The target is an ATP-dependent zinc protease from a Bdellovibrionales bacterium, possibly just one domain of it.

Target sequence: MKKKPEKGILGWREIIAIPTLGIKQINVKVDTGAQTSALHVTNLKVKKRGRTKFAYFRVHPKQKSSLPIIETKAKIKDFRRIRSSNGIVSERPVIDVDIVIGQNKFQIELNLVNRDLMGYRMLLGRSAMKGRYLVDSGKSYQQSKHRKKRKKHI

Starting minibinder sequence: QYFSEEEAREQFGMFISKANNPREAVYYMRKFVEMLVENGVPEEVARKMAPIFYKENIEFFLKQ

Predicted starting complex, target first:
């Protein structure tokens, strides 16, 4: 008898990787109020090459630090009109990225915004979690327990 | 609360980047104005901002 795979458990915050952007570790906050995931970027510019548009931007993956700086680009899949929780509407480029959460690697859409995300560099939206994860709002780092701290061996 | 001027310029860049010719640029300028008004910018102010931002961006088109 085949058993349907059970969904994993996310804490309300996790540490993930984004191989597409060369990001080995970034703190993410789970945001069930958002459909699409968001990444805080700086120096966001759009350039055309033929009929294809590219976003050029910087990411500062460490919270409370300006270093390292990852300068990168990505093909713009789409532009989306997004209303933030404060009611402000904006136009944001959307890209596809691979992310790694725990043992799982999968593709998500990521909108790019030059705005602080309440102290986080990234928010994880519903579309990234649908069919994959349940969220435990009372816990942290359920998929990234080993990444939240490193202790020196005695 | 309104966009900051820096945020408005960034947003203008998002709209205008969709245009492939001057006719489309006019269309997307109008869409930009509509977005500003939706966010609470007085229409008269929004209509004055768009040509200014377009002029700032026209050198980009001429260099392509």
């Amino acid at each position: 008898m085949k058993k349907k795979p059970e969904k994993g458990i996310l804490g309300w915050r996790e540490i993930i990787a984004i191989p597409t952007l060369g990001i080995k570790q970034i703190n993410v906050k789970v945001d069930t109020g958002a459909q699409t995931s968001a990444l805080h970027v700086t120096n966001l510019k759009v350039k055309k090459r033929g009929r294809t548009k590219f976003a050029y931007f910087r990411v500062h993956p460490k919270q409370k630090s300006s270093l390292p700086i990852i300068e990168t680009k990505a093909k713009i899949k789409d532009f989306r009109r997004i209303r933030s929780s404060n009611g402000i509407v904006s136009e944001r480029p959307v890209i596809d990225v691979d992310i790694v959460i725990g043992q799982n690697k999968f593709q998500i859409e990521l909108n790019l915004v030059n705005r602080d995300l309440m102290g986080y560099r990234m928010l994880l939206g519903r579309s990234a979690m649908k069919g994959r994860y349940l969220v435990d709002s009372g816990k942290s780092y359920q998929q990234s327990k080993h990444r939240k701290k490193r202790k020196k061996h005695i | 609360q309104y966009f900051s001027e820096e945020e408005a310029r960034e947003q203008f860049g998002m709209f205008i980047s969709k245009a492939n010719n001057p006719r489309e640029a006019v269309y997307y300028m109008r869409k930009f104005v509509e977005m500003l008004v939706e966010n609470g910018v007085p229409e008269e102010v929004a209509r004055k901002m768009a040509p200014i931002f377009y002029k700032e961006n026209i050198e980009f088109f001429l260099k392509q």

Every structure and binding outcome here is a prediction, with no experimental measurement behind it.

## Trial 1: F15->D

Can a charged aspartate replace the ring in the binder's first helix, as in F15->D? The swap ranks worse than the starting design, which remains the parent, the design on which new swaps are made. F15 rests against target E91, whereas with D15 the binder cannot be placed reliably. Losing the ring, or bringing like charges together, may be responsible.

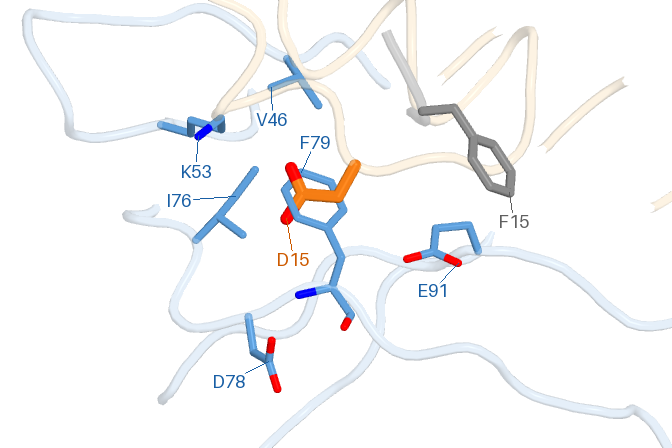
F15->D overlaid on the parent's pose, with the old side chain gray, the new one orange and target V46, K53, I76, D78, F79 and E91 blue. Dashes in these pictures mark polar contacts in a single prediction; the discussion ignores those that don't recur across predictions.

## Trial 2: K18->M

What happens when K18->M removes a positive charge from the first helix? Predicted affinity is about the same, and the parent stays. Methionine loses the salt bridge to target E91 but still lies against it and F79. Hydrogen bonds to target K53 appear at binder positions 17, 18 and 20, perhaps compensating, while binder A19 loses its backbone bond to target K48.

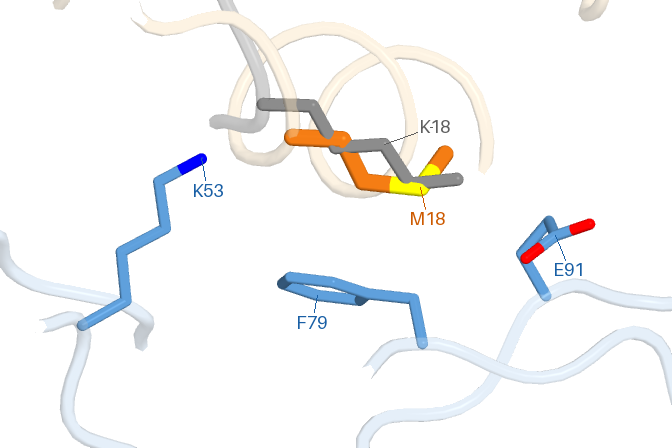
K18->M beside target K53, F79 and E91.

## Trial 3: Y2->P

How does Y2->P fare in the binder's opening loop? It is predicted to improve binding and becomes the parent. Tyrosine has no lasting target contact, but the backbone of P2 hydrogen-bonds to target R115, which binder F3 now touches too. Proline restricts backbone motion and may hold the loop in a suitable shape.

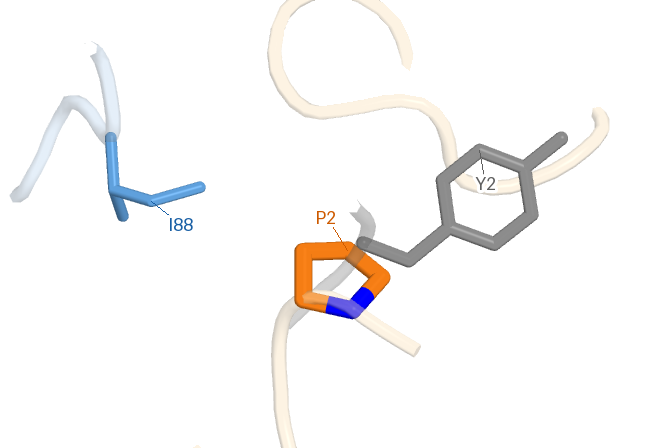
Y2->P with target I88.

## Trial 4: E10->T and I16->F

Do E10->T and I16->F suit the first helix? Together they rank worse, and neither is kept. Like the glutamate, T10 touches target L44 and hydrogen-bonds to target N114, while position 16 has no steady partner before or after. Binder S17 even gains a backbone bond to target K53, so the contacts do not explain the decline.

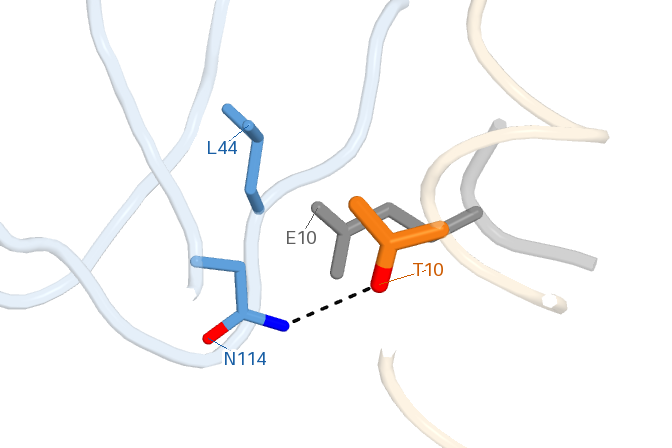
E10->T beside target L44 and N114.

## Trial 5: F15->A

Would the small, neutral side chain of F15->A be enough? Predicted affinity decreases sharply, so the parent stands. In place of a ring seated against target E91, the variant has no dependable docking arrangement. Since alanine adds no charge, the missing bulk is a likely cause, whether it supports the interface or the binder's own fold.

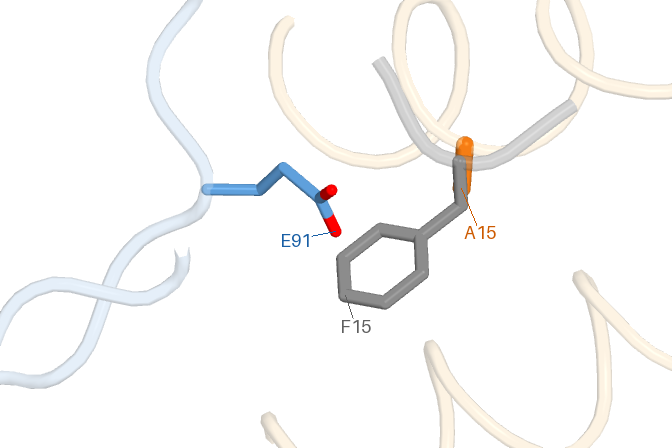
F15->A next to target E91.

## Trial 6: G13->I and M29->T

What comes of pairing G13->I in the first helix with M29->T in the second? The pair ranks better, and both swaps enter the parent. Neither position holds a target contact before or after. Binder S17 gains contact with target F79 and a backbone bond to target K53, while binder F3 leaves target R115. The benefit may be indirect and cannot be assigned to either swap.

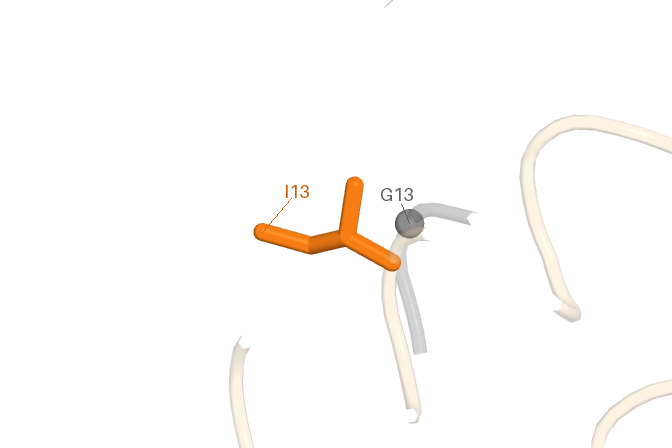
G13->I, with no target residue near enough to draw.

## Trial 7: K18->M and M35->G

What if K18->M returns alongside M35->G in the second helix? This design is predicted to bind far worse and is dropped. In the parent, K18 forms a salt bridge with target E91 and M35 grazes target V89; the variant's placement is uncertain. Because K18->M was tolerated in an earlier parent, suspicion falls on glycine, which tends to destabilize helices, though it is not tested alone.

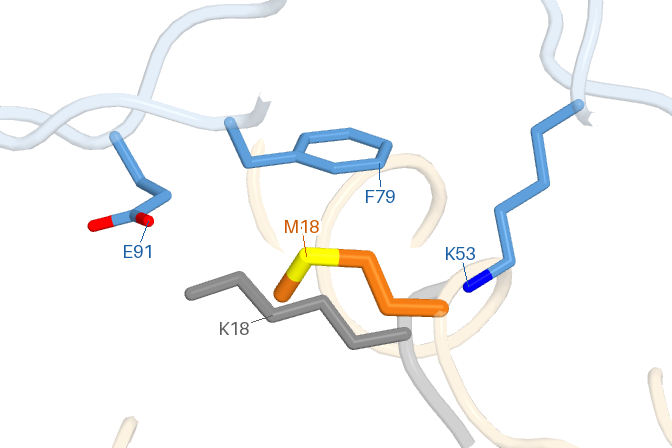
K18->M overlaid on the parent's pose, with target K53, F79 and E91.

## Trial 8: F3->V

Does shrinking a side chain in the opening loop with F3->V matter? The ranking hardly moves, and the parent keeps F3. Valine gives up the ring's contact with target I88, while binder M35 settles against target V89. The lost contact seems either minor or easily offset.

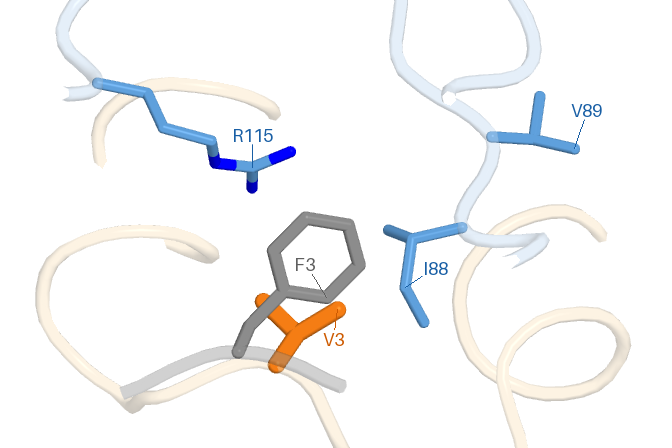
F3->V with target I88, V89 and R115.

## Trial 9: M14->Q

Can a polar side chain of similar length serve in the first helix, through M14->Q? The swap is predicted to impair binding severely and is not kept. M14 nestles among target L44, F79, E91 and P93, but glutamine retains only E91 and P93. Its amide probably suits this largely hydrophobic patch poorly, since burying a polar group without hydrogen-bond partners is costly.

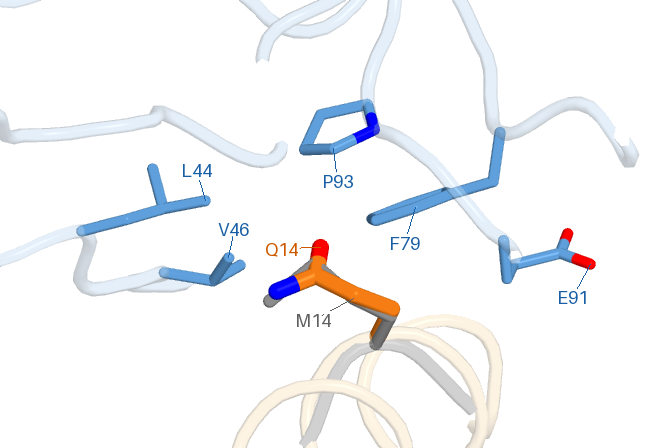
M14->Q among target L44, V46, F79, E91 and P93.

## Trial 10: Q11->N and E38->D

What follows when Q11->N and E38->D each shorten a side chain by one carbon? Predicted affinity decreases, leaving the parent unchanged. N11 preserves the contacts with target S90 and E91, including the hydrogen bond to the latter's backbone. D38 keeps the salt bridge to target R81 but loses that to R83. Shorter reach may outweigh binder M35's new contacts with target V89 and S90, although neither swap is isolated.

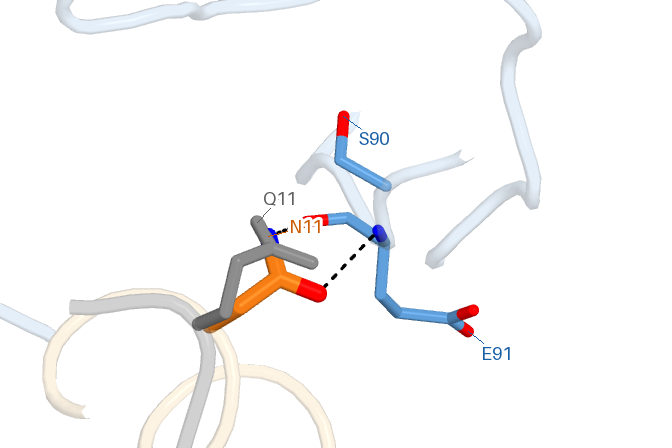
Q11->N beside target S90 and E91.

## Trial 11: A19->E

How does A19->E do in the loop after the first helix, near the target's lysines? It ranks worse, so alanine stays. A19 only brushes target K48, and E19 only brushes target K53, forming no salt bridge. A nearby opposite charge does not guarantee a pairing, and these faint contacts leave the decline unexplained.

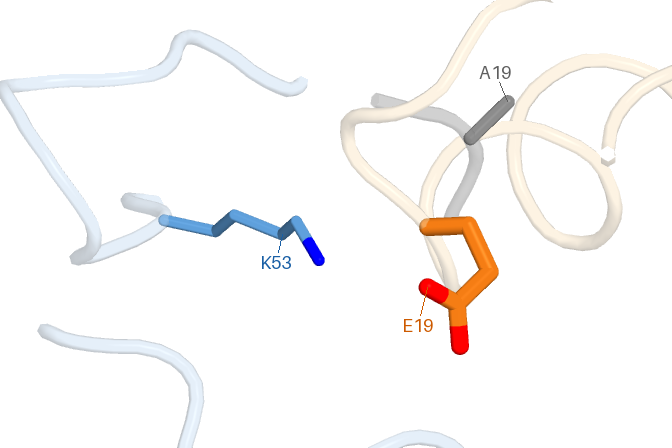
A19->E near target K53.

## Trial 12: F15->Y, S17->L and K18->R

Does the first helix accommodate the larger side chains of F15->Y, S17->L and K18->R? The combination ranks far worse and is discarded. Y15 still meets target E91. L17 keeps target V46 but trades F79 and K53 for K48. R18 retains target F79 and the salt bridge to E91, yet loses its close fit against E91 and its backbone bond to K53. Added bulk may disturb the fit, but no single swap can be blamed.

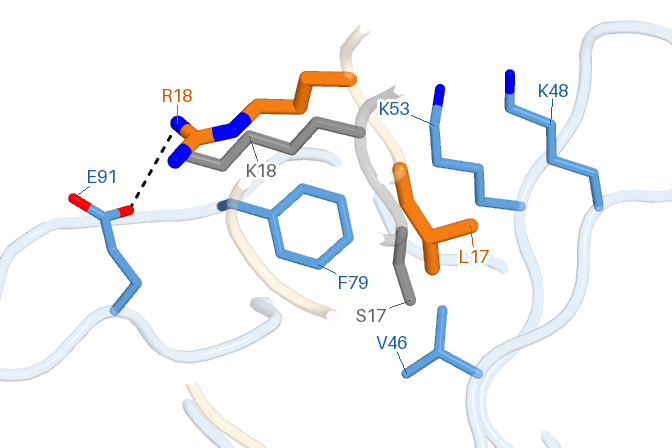
S17->L and K18->R with target V46, K48, K53, F79 and E91.

## Trial 13: E10->Q, S17->A and M35->L

What do E10->Q, S17->A and M35->L do across the first two helices? Predicted affinity increases, and all three pass into the parent. Q10 keeps the hydrogen bond to target N114 and adds one to the backbone of target L44. L35 sits against target V89 and S90, where methionine only skimmed V89.

A17 has just faint contacts in place of serine's with target V46, F79 and K53, while binder F61 gains a backbone bond to target K48. The gains plausibly outweigh the losses, with credit going to the set as a whole.

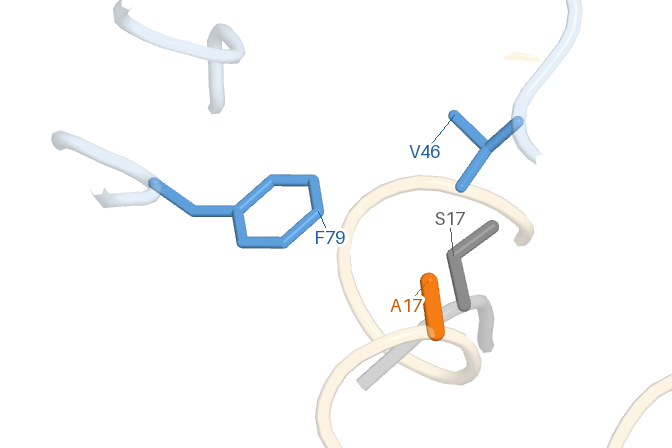
S17->A beside target V46 and F79.

## Trial 14: Q10->V and A17->S

Where does the design land with Q10->V and the reversal A17->S? It is predicted to bind about as well, and the parent is retained. Valine touches target N114 but lacks glutamine's hydrogen bonds, while S17 rests on target V46. Binder Q11, M14 and F61 also shed interactions. The contacts do not show why this costs so little, but Q10's bonds appear dispensable here.

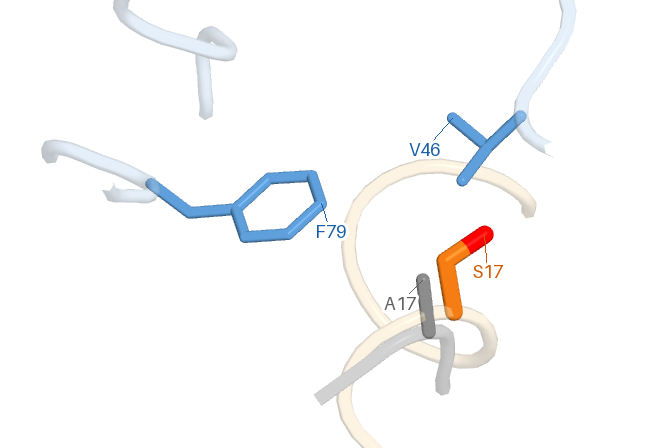
A17->S with target V46 and F79.

## Trial 15: A17->S and V37->I

And if A17->S comes with V37->I in the second helix? This pair is predicted to bind worse and is set aside. S17 again meets target V46, and position 37 has no regular target contact in either form. Binder N20 gains a hydrogen bond to target K48, but binder Q10 and F61 lose theirs to target N114 and K48, and binder M14 leaves target V46. Similar losses were tolerated in the previous trial, so the cause is unclear.

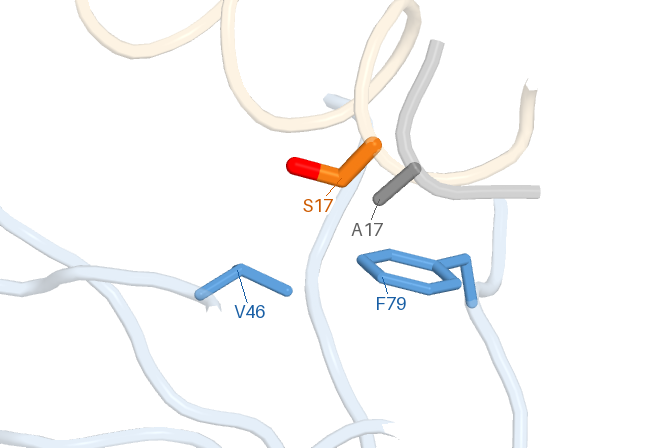
A17->S alongside target V46 and F79.

## Trial 16: I16->L

Does moving a side-chain branch with I16->L make a difference? Predicted binding is essentially unchanged, so I16 stays. Neither residue engages the target consistently. Nearby changes may cancel out: binder A17 and K18 gain backbone bonds to target K53, for example, while binder I13 and M14 lose contact with target V46 and F79, respectively.

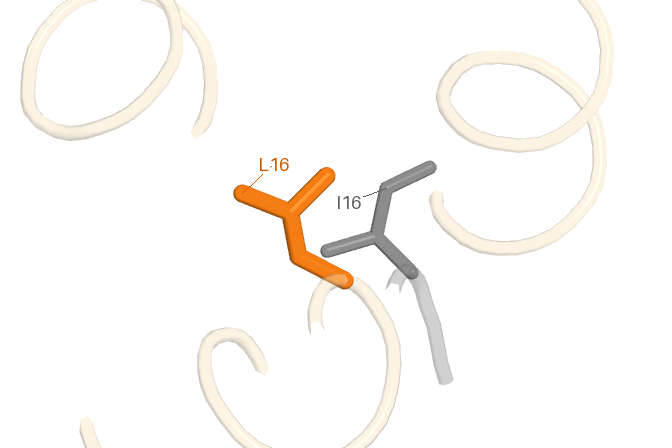
I16->L, with no target residue close enough to show.

## Trial 17: F15->W

Is a bigger aromatic ring, from F15->W, a match for this site? It ranks far worse, and the parent keeps phenylalanine. F15 lies against target E91, but the tryptophan variant cannot be positioned with confidence. With smaller replacements also ranking lower, the position seems to need a particular size and shape.

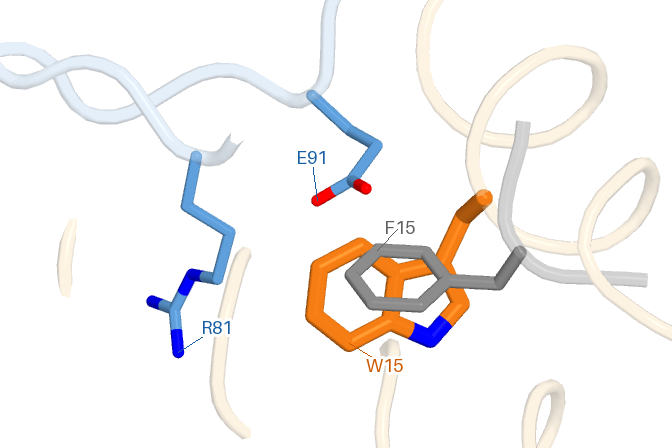
F15->W near target R81 and E91.

## Trial 18: F60->D

What happens when F60->D replaces a ring with a charge in the third helix? The design ranks about level with the parent and is not adopted. Contact with target K47 disappears, and binder I13, M14 and L35 lose some packing. New hydrogen bonds, from binder Q64 to target K48 and from binder A17 and K18 to target K53, may make up the difference.

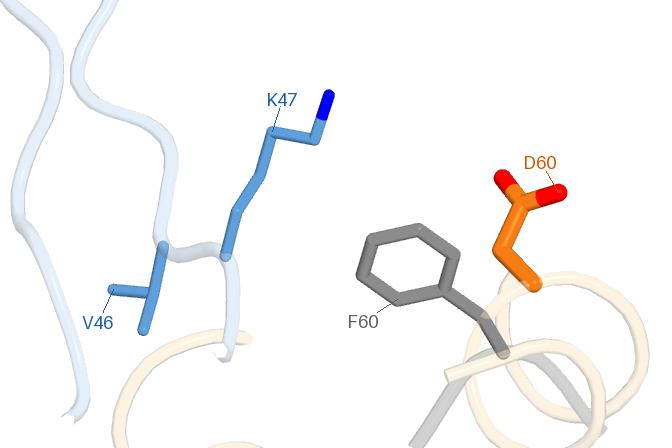
F60->D beside target V46 and K47.

## What the predictions favor

The best design overall comes from trial 13 and carries Y2->P, E10->Q, G13->I, S17->A, M29->T and M35->L. It ranks far better than the start, and its interface is predicted with confidence.

Final sequence: QPFSEEEARQQFIMFIAKANNPREAVYYTRKFVELLVENGVPEEVARKMAPIFYKENIEFFLKQ

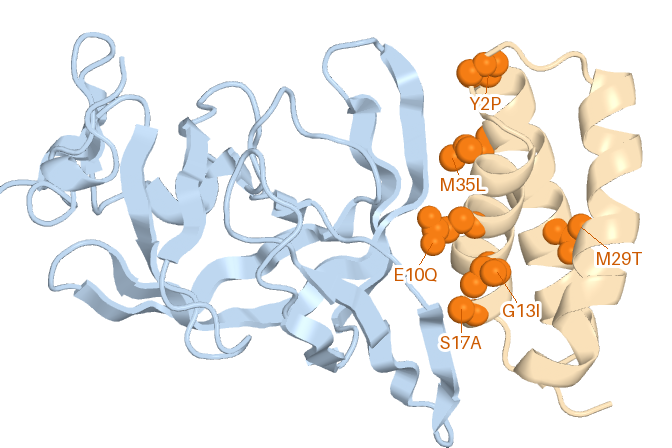
The final complex, with the target pale blue, the binder pale orange and side chains that differ from the start as orange spheres.

The predictions favor an interface built around the binder's first helix. Hydrophobic M14 covers target L44, V46, F79, E91 and P93, and F15 lies against target E91. Binder Q11 hydrogen-bonds to that glutamate's backbone while binder K18 pairs with its charge, although a long neutral methionine also serves at 18.

On the second helix, the favored design sets L35 against target V89 and S90, offers N39's amide to the backbone of target V89, and has a glutamate at 38 long enough to reach target R81 and R83. Near the binder's start, P2 and acidic E7 engage target R115. Proline is the only improvement isolated by a single swap; I13 with T29, and Q10 with A17 and L35, are supported only as groups.

Binder positions 3, 16 and 60 each tolerate a replacement. The predictions argue against polar glutamine at 14, any tested substitute for F15, and glutamate at 19. Less certainly, because the swaps came together, they disfavor glycine at 35, shorter side chains at 11 and 38, and extra bulk at 17 and 18.